# Side-chain replacements in a minibinder against HypA

The target is the hydrogenase maturation factor HypA from the Bacteroidota/Chlorobiota group.

Target sequence: MHEVSIAQEIIEIVKSYLPKNNHVSVKSVKVEVGEFSNILPEALSFGFEVRTENSELKGAELIISKIPLTVKCKDCGYISTLEEPFFFCNSCESANVEILTGTELNVIEIELND

Starting binder sequence: QIEEILRRLRERFRREGDEELEEVIDLLEEIYELIKDNERLLRSLRRLLMALERAVKRGRRRYRIFIIFQKEFLRELVRRLREQRERRRRRRQ

Predicted complex (target, then binder):
Amino acid sequence: MHEVSIAQEIIEIVKSYLPKNNHVSVKSVKVEVGEFSNILPEALSFGFEVRTENSELKGAELIISKIPLTVKCKDCGYISTLEEPFFFCNSCESANVEILTGTELNVIEIELND
Amino acid sequence: QIEEILRRLRERFRREGDEELEEVIDLLEEIYELIKDNERLLRSLRRLLMALERAVKRGRRRYRIFIIFQKEFLRELVRRLREQRERRRRRRQ
Repeated sequence: MHEVSIAQEIIEIVKSYLPKNNHVSVKSVKVEVGEFSNILPEALSFGFEVRTENSELKGAELIISKIPLTVKCKDCGYISTLEEPFFFCNSCESANVEILTGTELNVIEIELND
Repeated sequence: QIEEILRRLRERFRREGDEELEEVIDLLEEIYELIKDNERLLRSLRRLLMALERAVKRGRRRYRIFIIFQKEFLRELVRRLREQRERRRRRRQ
């Protein structure tokens, strides 16, 4: 259900920037999504297209950039980039870490059709 | 091409005896049937299937876990697609 919530959240953000009662057609939406979500970009895109099939956003392409999951070790101070959501320090293997990046969801560009 | 990718994935997962992965294929097959007449969604589904197959073929250490993580997402999509089809049928009545 996490990926579904992300797709709906993106849709709500995009709609908040569009003029109401307007024939505005959206060509693409660029988003930054943190790796903490462990989302397959193609699955998020498909879910976005399914949810927008019967809306003013129909046909819009979702363009996804992933933001790395990085953590700071509270025990040794080392900053680790994690490829999977298993939160351990790469230096000392402590689980006492603070997330620095990778939890973001940012709509960074909305491109309209001419 | 969608049918071929689904067949290859199912054959692989069946050979491994993994019911969780076969369930993912069941969900994808139902999605395919629900969107069969929608070329835009079919193109997007094809991209998703190719991404899943790439993950399997590259021999990534945890492709099973990665694919299973998508399962709840796919269940929700099936529910939404069923609801969309049901609404279209009611409007025709």

All structures and binding effects described here come from computation rather than measurement.

## The faces of helices 3 and 4

The first variant combines p.Arg54Ala and p.Glu76Gln. Binder Arg54 forms a salt bridge with target Glu42, and Glu76 rests against target Val4. Together the replacements leave predicted affinity about unchanged, so the starting design remains the parent sequence, the best design so far. The bridge disappears and Gln76 only grazes the target, while binder Ile65 gains a possibly compensating contact with target Phe86.

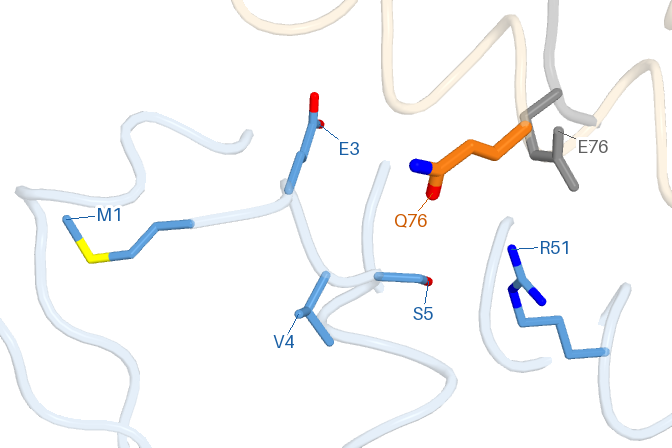
The p.Glu76Gln site, with the old side chain in gray, the new in orange, and target residues including Glu3, Val4 and Arg51 in blue. Here and below, any dashes link polar atoms that lie close in one sampled model; the text counts only contacts that most of the models share.

The pair p.Glu76Tyr and p.Arg79Lys alters the same neighbor of target Val4 and an arginine with no stable partner. The modelled effect is unfavorable. Tyr76 keeps that contact and hydrogen-bonds to target Arg51, but perhaps displaces binder Arg80, which stops packing there.

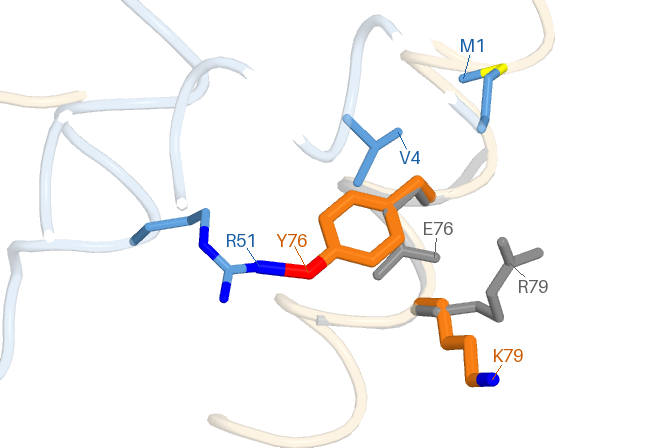
The p.Glu76Tyr and p.Arg79Lys sites with target Met1, Val4 and Arg51.

Next come p.Leu48His and p.Phe73Arg. Binder Leu48 covers target Leu40, Glu42 and Ala43, and Phe73 covers target Glu3, Val4, Ala43 and Gly47. The variant is predicted to be a far looser binder. His48 loses target Leu40 and Arg73 shifts to target Ile39, suggesting that these polar groups fit the shared patch poorly, although either could be responsible.

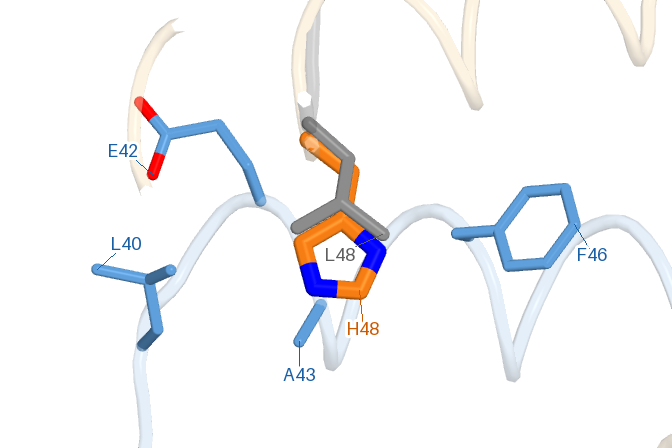
The p.Leu48His site with target Leu40, Glu42, Ala43 and Phe46.

In helix 3, p.Arg40Gln replaces an arginine that touches target Glu49 and Gly59 and pairs with Glu53, while p.Ser44Trp replaces a serine hydrogen-bonded to target Glu49. With both in place, the binder is expected to bind far worse. No reliable complex emerges, plausibly because a complementary charge is lost and tryptophan crowds a small site.

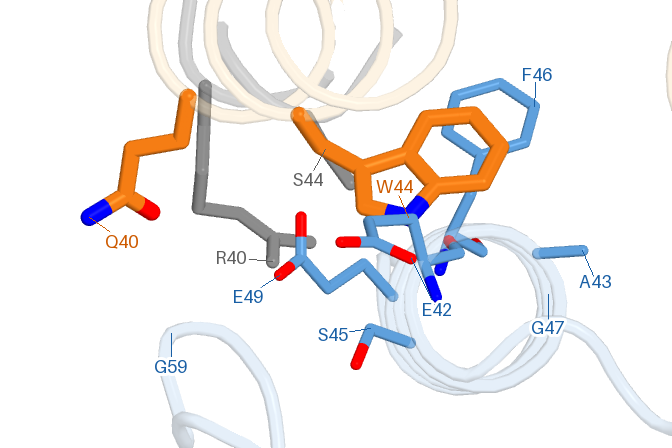
The p.Arg40Gln and p.Ser44Trp variant overlaid on the earlier pose, near target Phe46, Glu49 and Gly59.

The replacements p.Leu52Phe and p.Gln84Arg affect a contact with target Leu40 and a hydrogen bond to the backbone of target Val50. They lower predicted affinity. Phe52 retains its partner, whereas Arg84 lies against target Glu53, so the lost backbone bond may be the cost.

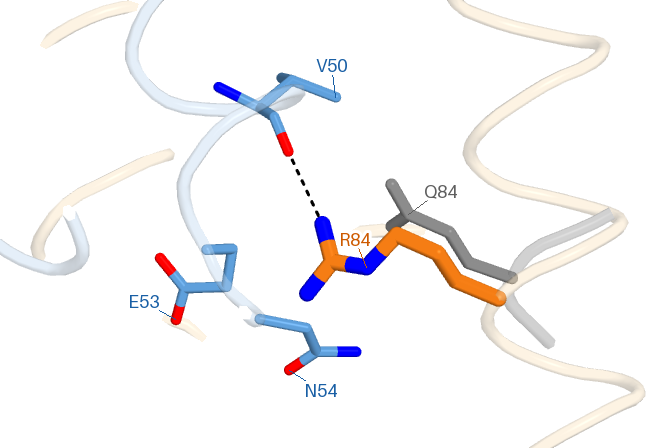
The p.Gln84Arg site with target Val50, Glu53 and Asn54.

Another variant joins p.Ala51Ile, beside target Leu40 and Glu42, to p.Phe73Glu, which removes the ring covering target Val4 and Ala43. The computed effect is roughly neutral. Glu73 hydrogen-bonds to target Ser5 and forms a salt bridge with target Arg51, perhaps offsetting reduced packing on target Leu40 and the loss of binder Arg54's bridge.

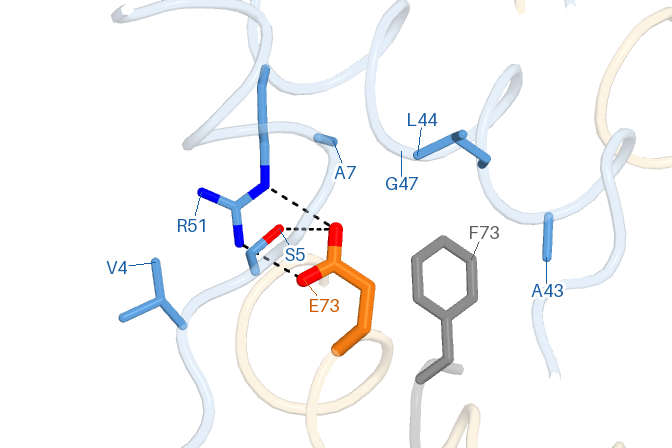
The p.Phe73Glu site with target residues including Val4, Ser5 and Arg51.

In helix 4, p.Gln70Tyr enlarges a residue that only skims the target, and p.Arg80Trp removes a positive charge lying against target Arg51. Predicted binding is neither clearly tighter nor looser. Tyr70 meets target Glu3, Leu40 and Ala43, bonding to the Leu40 backbone, and Trp80 covers target Val50 and Arg51. These added contacts do not explain the lack of gain.

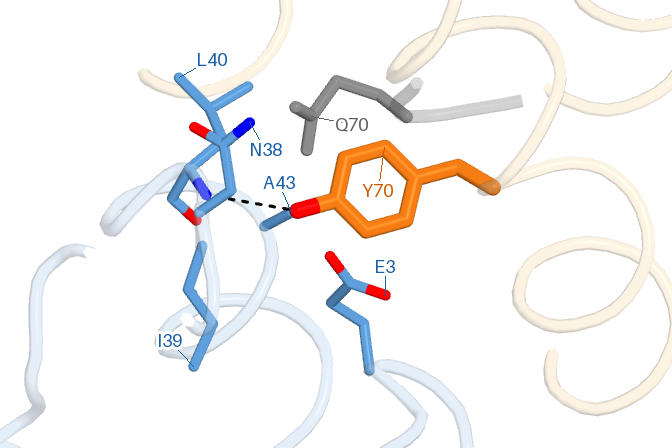
The p.Gln70Tyr site with target residues including Glu3, Leu40 and Ala43.

The pair p.Ile35Ser and p.Leu52His puts polar groups where aliphatic side chains meet target Phe46 and Leu40, respectively. This binder is expected to bind far worse. It cannot be placed with confidence, possibly because both hydrophobic patches lose cover.

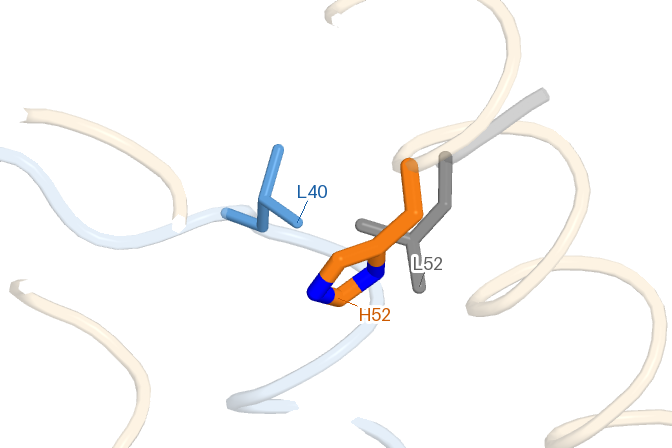
The p.Leu52His site with target Leu40.

The replacements p.Phe69Ser and p.Phe73Asn remove rings from target Asn38 and from the patch around target Val4. They raise predicted affinity, and this variant becomes the parent sequence. Ser69 has no stable partner, Asn73 hydrogen-bonds to target Arg51, and binder Leu48 and Phe66 gain target Phe46 and Ile39, respectively. Smaller side chains may let the helices settle better, although neither replacement is tested alone.

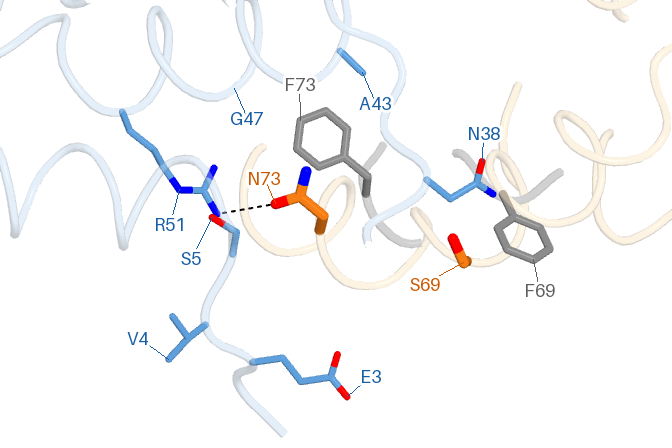
The p.Phe69Ser and p.Phe73Asn sites with target residues including Val4, Asn38 and Arg51.

## Around target Phe46 and Val50

On this background, p.Ser44Gln lengthens the partner of target Glu49, and p.Leu77Phe enlarges a leucine lying on target Phe46, Gly47, Val50 and Arg51. The predicted effect is strongly unfavorable. No dependable binding mode is found, and crowding at either site is a possible cause.

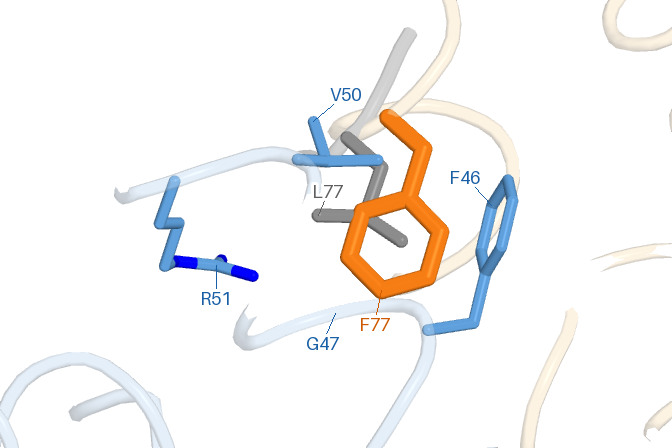
The p.Leu77Phe site with target Phe46, Gly47, Val50 and Arg51.

Next, p.Ile35Arg and p.Leu41Gln replace an isoleucine on target Phe46 and a leucine on target Glu49 and Val50. The modelled binder is far looser than the parent sequence. Its placement is uncertain, consistent with the cost of burying polar groups against a hydrophobic surface.

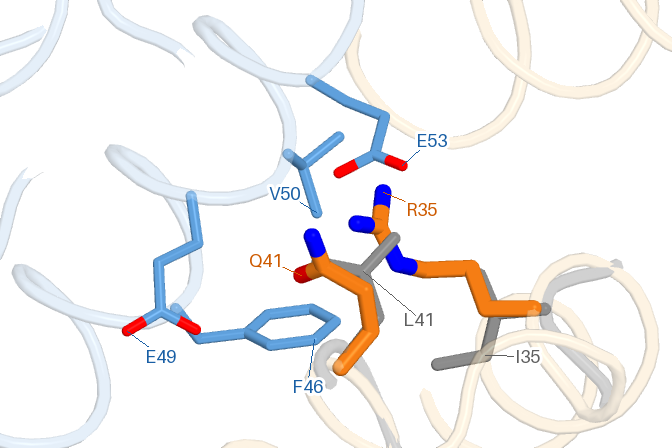
The p.Ile35Arg and p.Leu41Gln variant overlaid on the earlier pose, near target Phe46, Glu49, Val50 and Glu53.

The pair p.Ala51Val and p.Leu81Phe adds bulk where the alanine meets target Leu40 and Glu42 and the leucine meets target Val50. With both present, binding is expected to be far worse. There is no trustworthy structure to interpret, but the earlier tolerance of binder Ile51 casts more suspicion on the new ring.

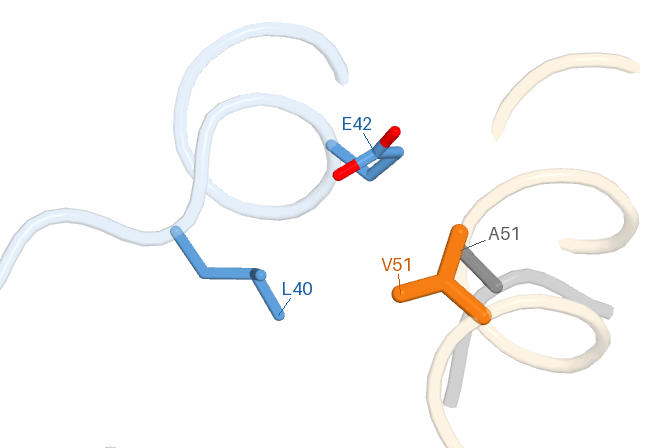
The p.Ala51Val site with target Leu40 and Glu42.

Both p.Ile35Gln and p.Leu45Val alter side chains resting on target Phe46. They sharply lower predicted affinity. The binder finds no convincing position, perhaps because a polar residue and a shorter one cannot enclose the ring.

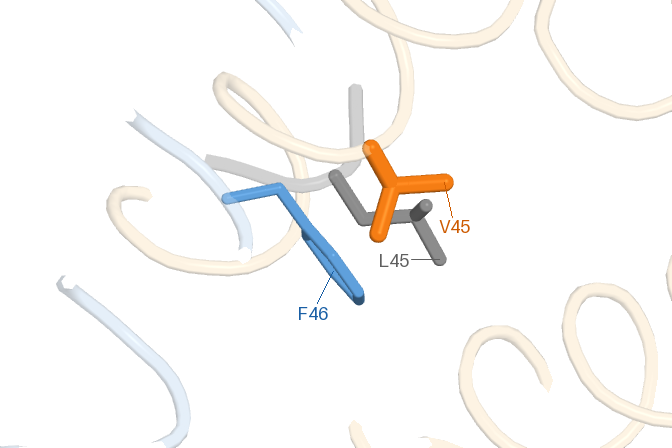
The p.Leu45Val site with target Phe46.

## Along helix 4

The replacement p.Phe66Trp enlarges a ring on target Asn38, Ile39 and Leu40, while p.Glu76Asn changes a residue that now only brushes target Arg51. The pair has essentially no computed effect. Trp66 bonds to the backbone of target Asn38 and trades target Ile39 for Ala43, and Asn76 bonds to target Arg51. These hydrogen bonds may merely repay the cost of displacing water.

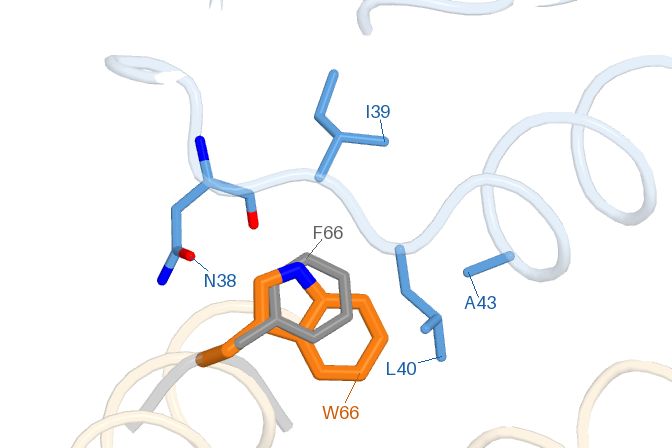
The p.Phe66Trp site with target Asn38, Ile39, Leu40 and Ala43.

The pair p.Arg64Pro and p.Arg80Ile removes one arginine without a stable partner and another beside target Arg51. The variant is predicted to bind more tightly and becomes the parent sequence. Ile80 lies on target Val50 and Arg51, binder Leu41 and Ser44 gain target Phe46, and binder Asn73 bonds to the backbone of target Val4. Since Trp80 also removes the charge without a gain, compact shape may matter alongside reduced repulsion. Pro64 makes no lasting contact but could contribute through the backbone.

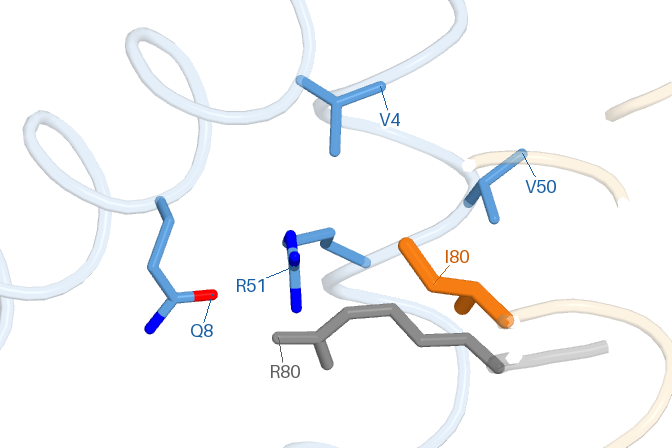
The p.Arg80Ile site with target Val4, Gln8, Val50 and Arg51.

## Target Phe46 and its polar surroundings

The replacements p.Ile31Leu and p.Arg62Asn affect a contact with target Phe46 and a salt bridge with target Glu84. This binder is expected to bind about as well as the parent sequence. Leu31 preserves the hydrophobic contact, while Asn62 disengages, suggesting that the loop bridge contributes little.

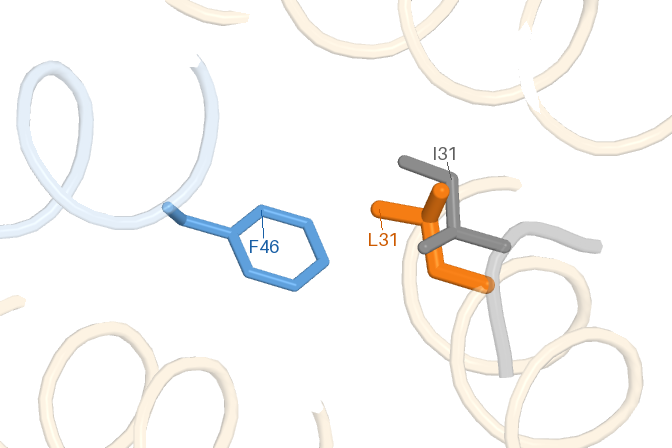
The p.Ile31Leu site with target Phe46.

Next, p.Leu48Ile and p.Ala51Val change two neighbors of target Glu42, the leucine also touching target Ala43. They lower predicted affinity. Ile48 gains target Phe46 and Val51 gains target Leu40, but binder Leu45 leaves target Phe46 and binder Arg54 loses its bridge. Branching near the backbone may shift helix 3.

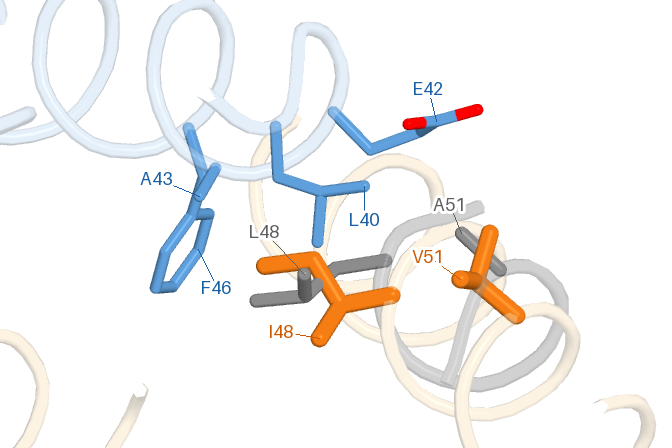
The p.Leu48Ile and p.Ala51Val sites with target Leu40, Glu42, Ala43 and Phe46.

The pair p.Ile35Ser and p.Asn38Gln alters a contact with target Phe46 and a hydrogen bond to target Glu53. The modelled effect is unfavorable. Both new residues scarcely reach their partners, probably because serine is too small and glutamine misplaces the amide.

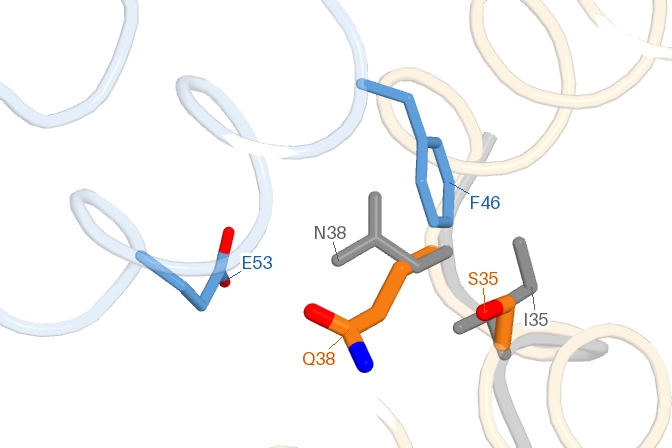
The p.Ile35Ser and p.Asn38Gln sites with target Phe46 and Glu53.

The replacement p.Ala51Gly removes a methyl group beside target Glu42, while p.Leu77Phe changes the leucine now on target Val4, Phe46 and Val50. The predicted result is a looser binder. Gly51 makes little contact, Phe77 trades target Val50 for Gly47, and binder Asn73 loses its backbone bond. The ring may disturb the fit, and glycine may destabilize its helix.

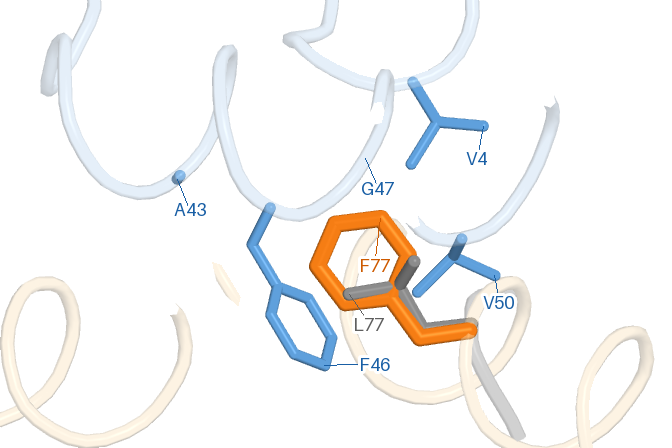
The p.Leu77Phe site with target residues including Val4, Phe46, Gly47 and Val50.

## The interface as a whole

The best design carries p.Arg64Pro, p.Phe69Ser, p.Phe73Asn and p.Arg80Ile. It is predicted to bind far better than the starting design, with a confidently modelled interface.

Final binder sequence: QIEEILRRLRERFRREGDEELEEVIDLLEEIYELIKDNERLLRSLRRLLMALERAVKRGRRRYPIFIISQKENLRELVRILREQRERRRRRRQ

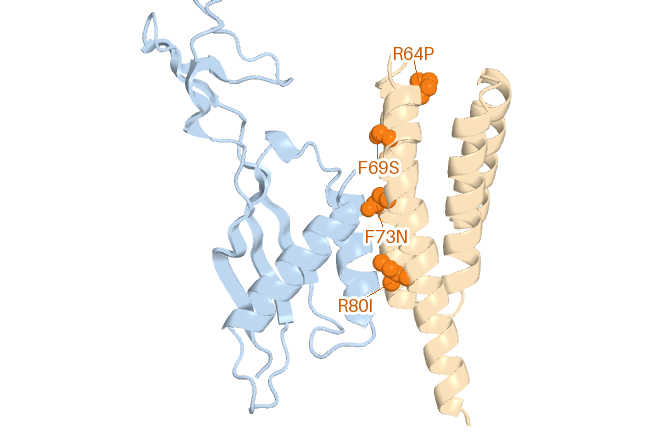
The final complex, with the target in pale blue, the binder in pale orange and the changed side chains as orange spheres.

The predictions favor aliphatic cover for target Phe46 and Val50, supplied by binder Ile31, Ile35, Leu41, Leu45, Leu77 and Leu81. They also favor keeping the small Ser44, with Leu48 and Ala51 beside target Glu42. Near target Val4 and Arg51, the preferred combination is a small polar residue at binder position 73 and a compact, uncharged one at 80. At the rim, binder Asn38 and Gln84 appear worth keeping for their hydrogen bonds, and Arg40 for its place beside target Glu49, whereas the bridges from binder Arg54 and Arg62 seem dispensable.

The predictions disfavor polar residues at binder positions 35, 41, 48 and 52, larger ones at 44, and phenylalanine at 77 or 81. Because every variant carries two replacements, each preference for a single position remains an inference.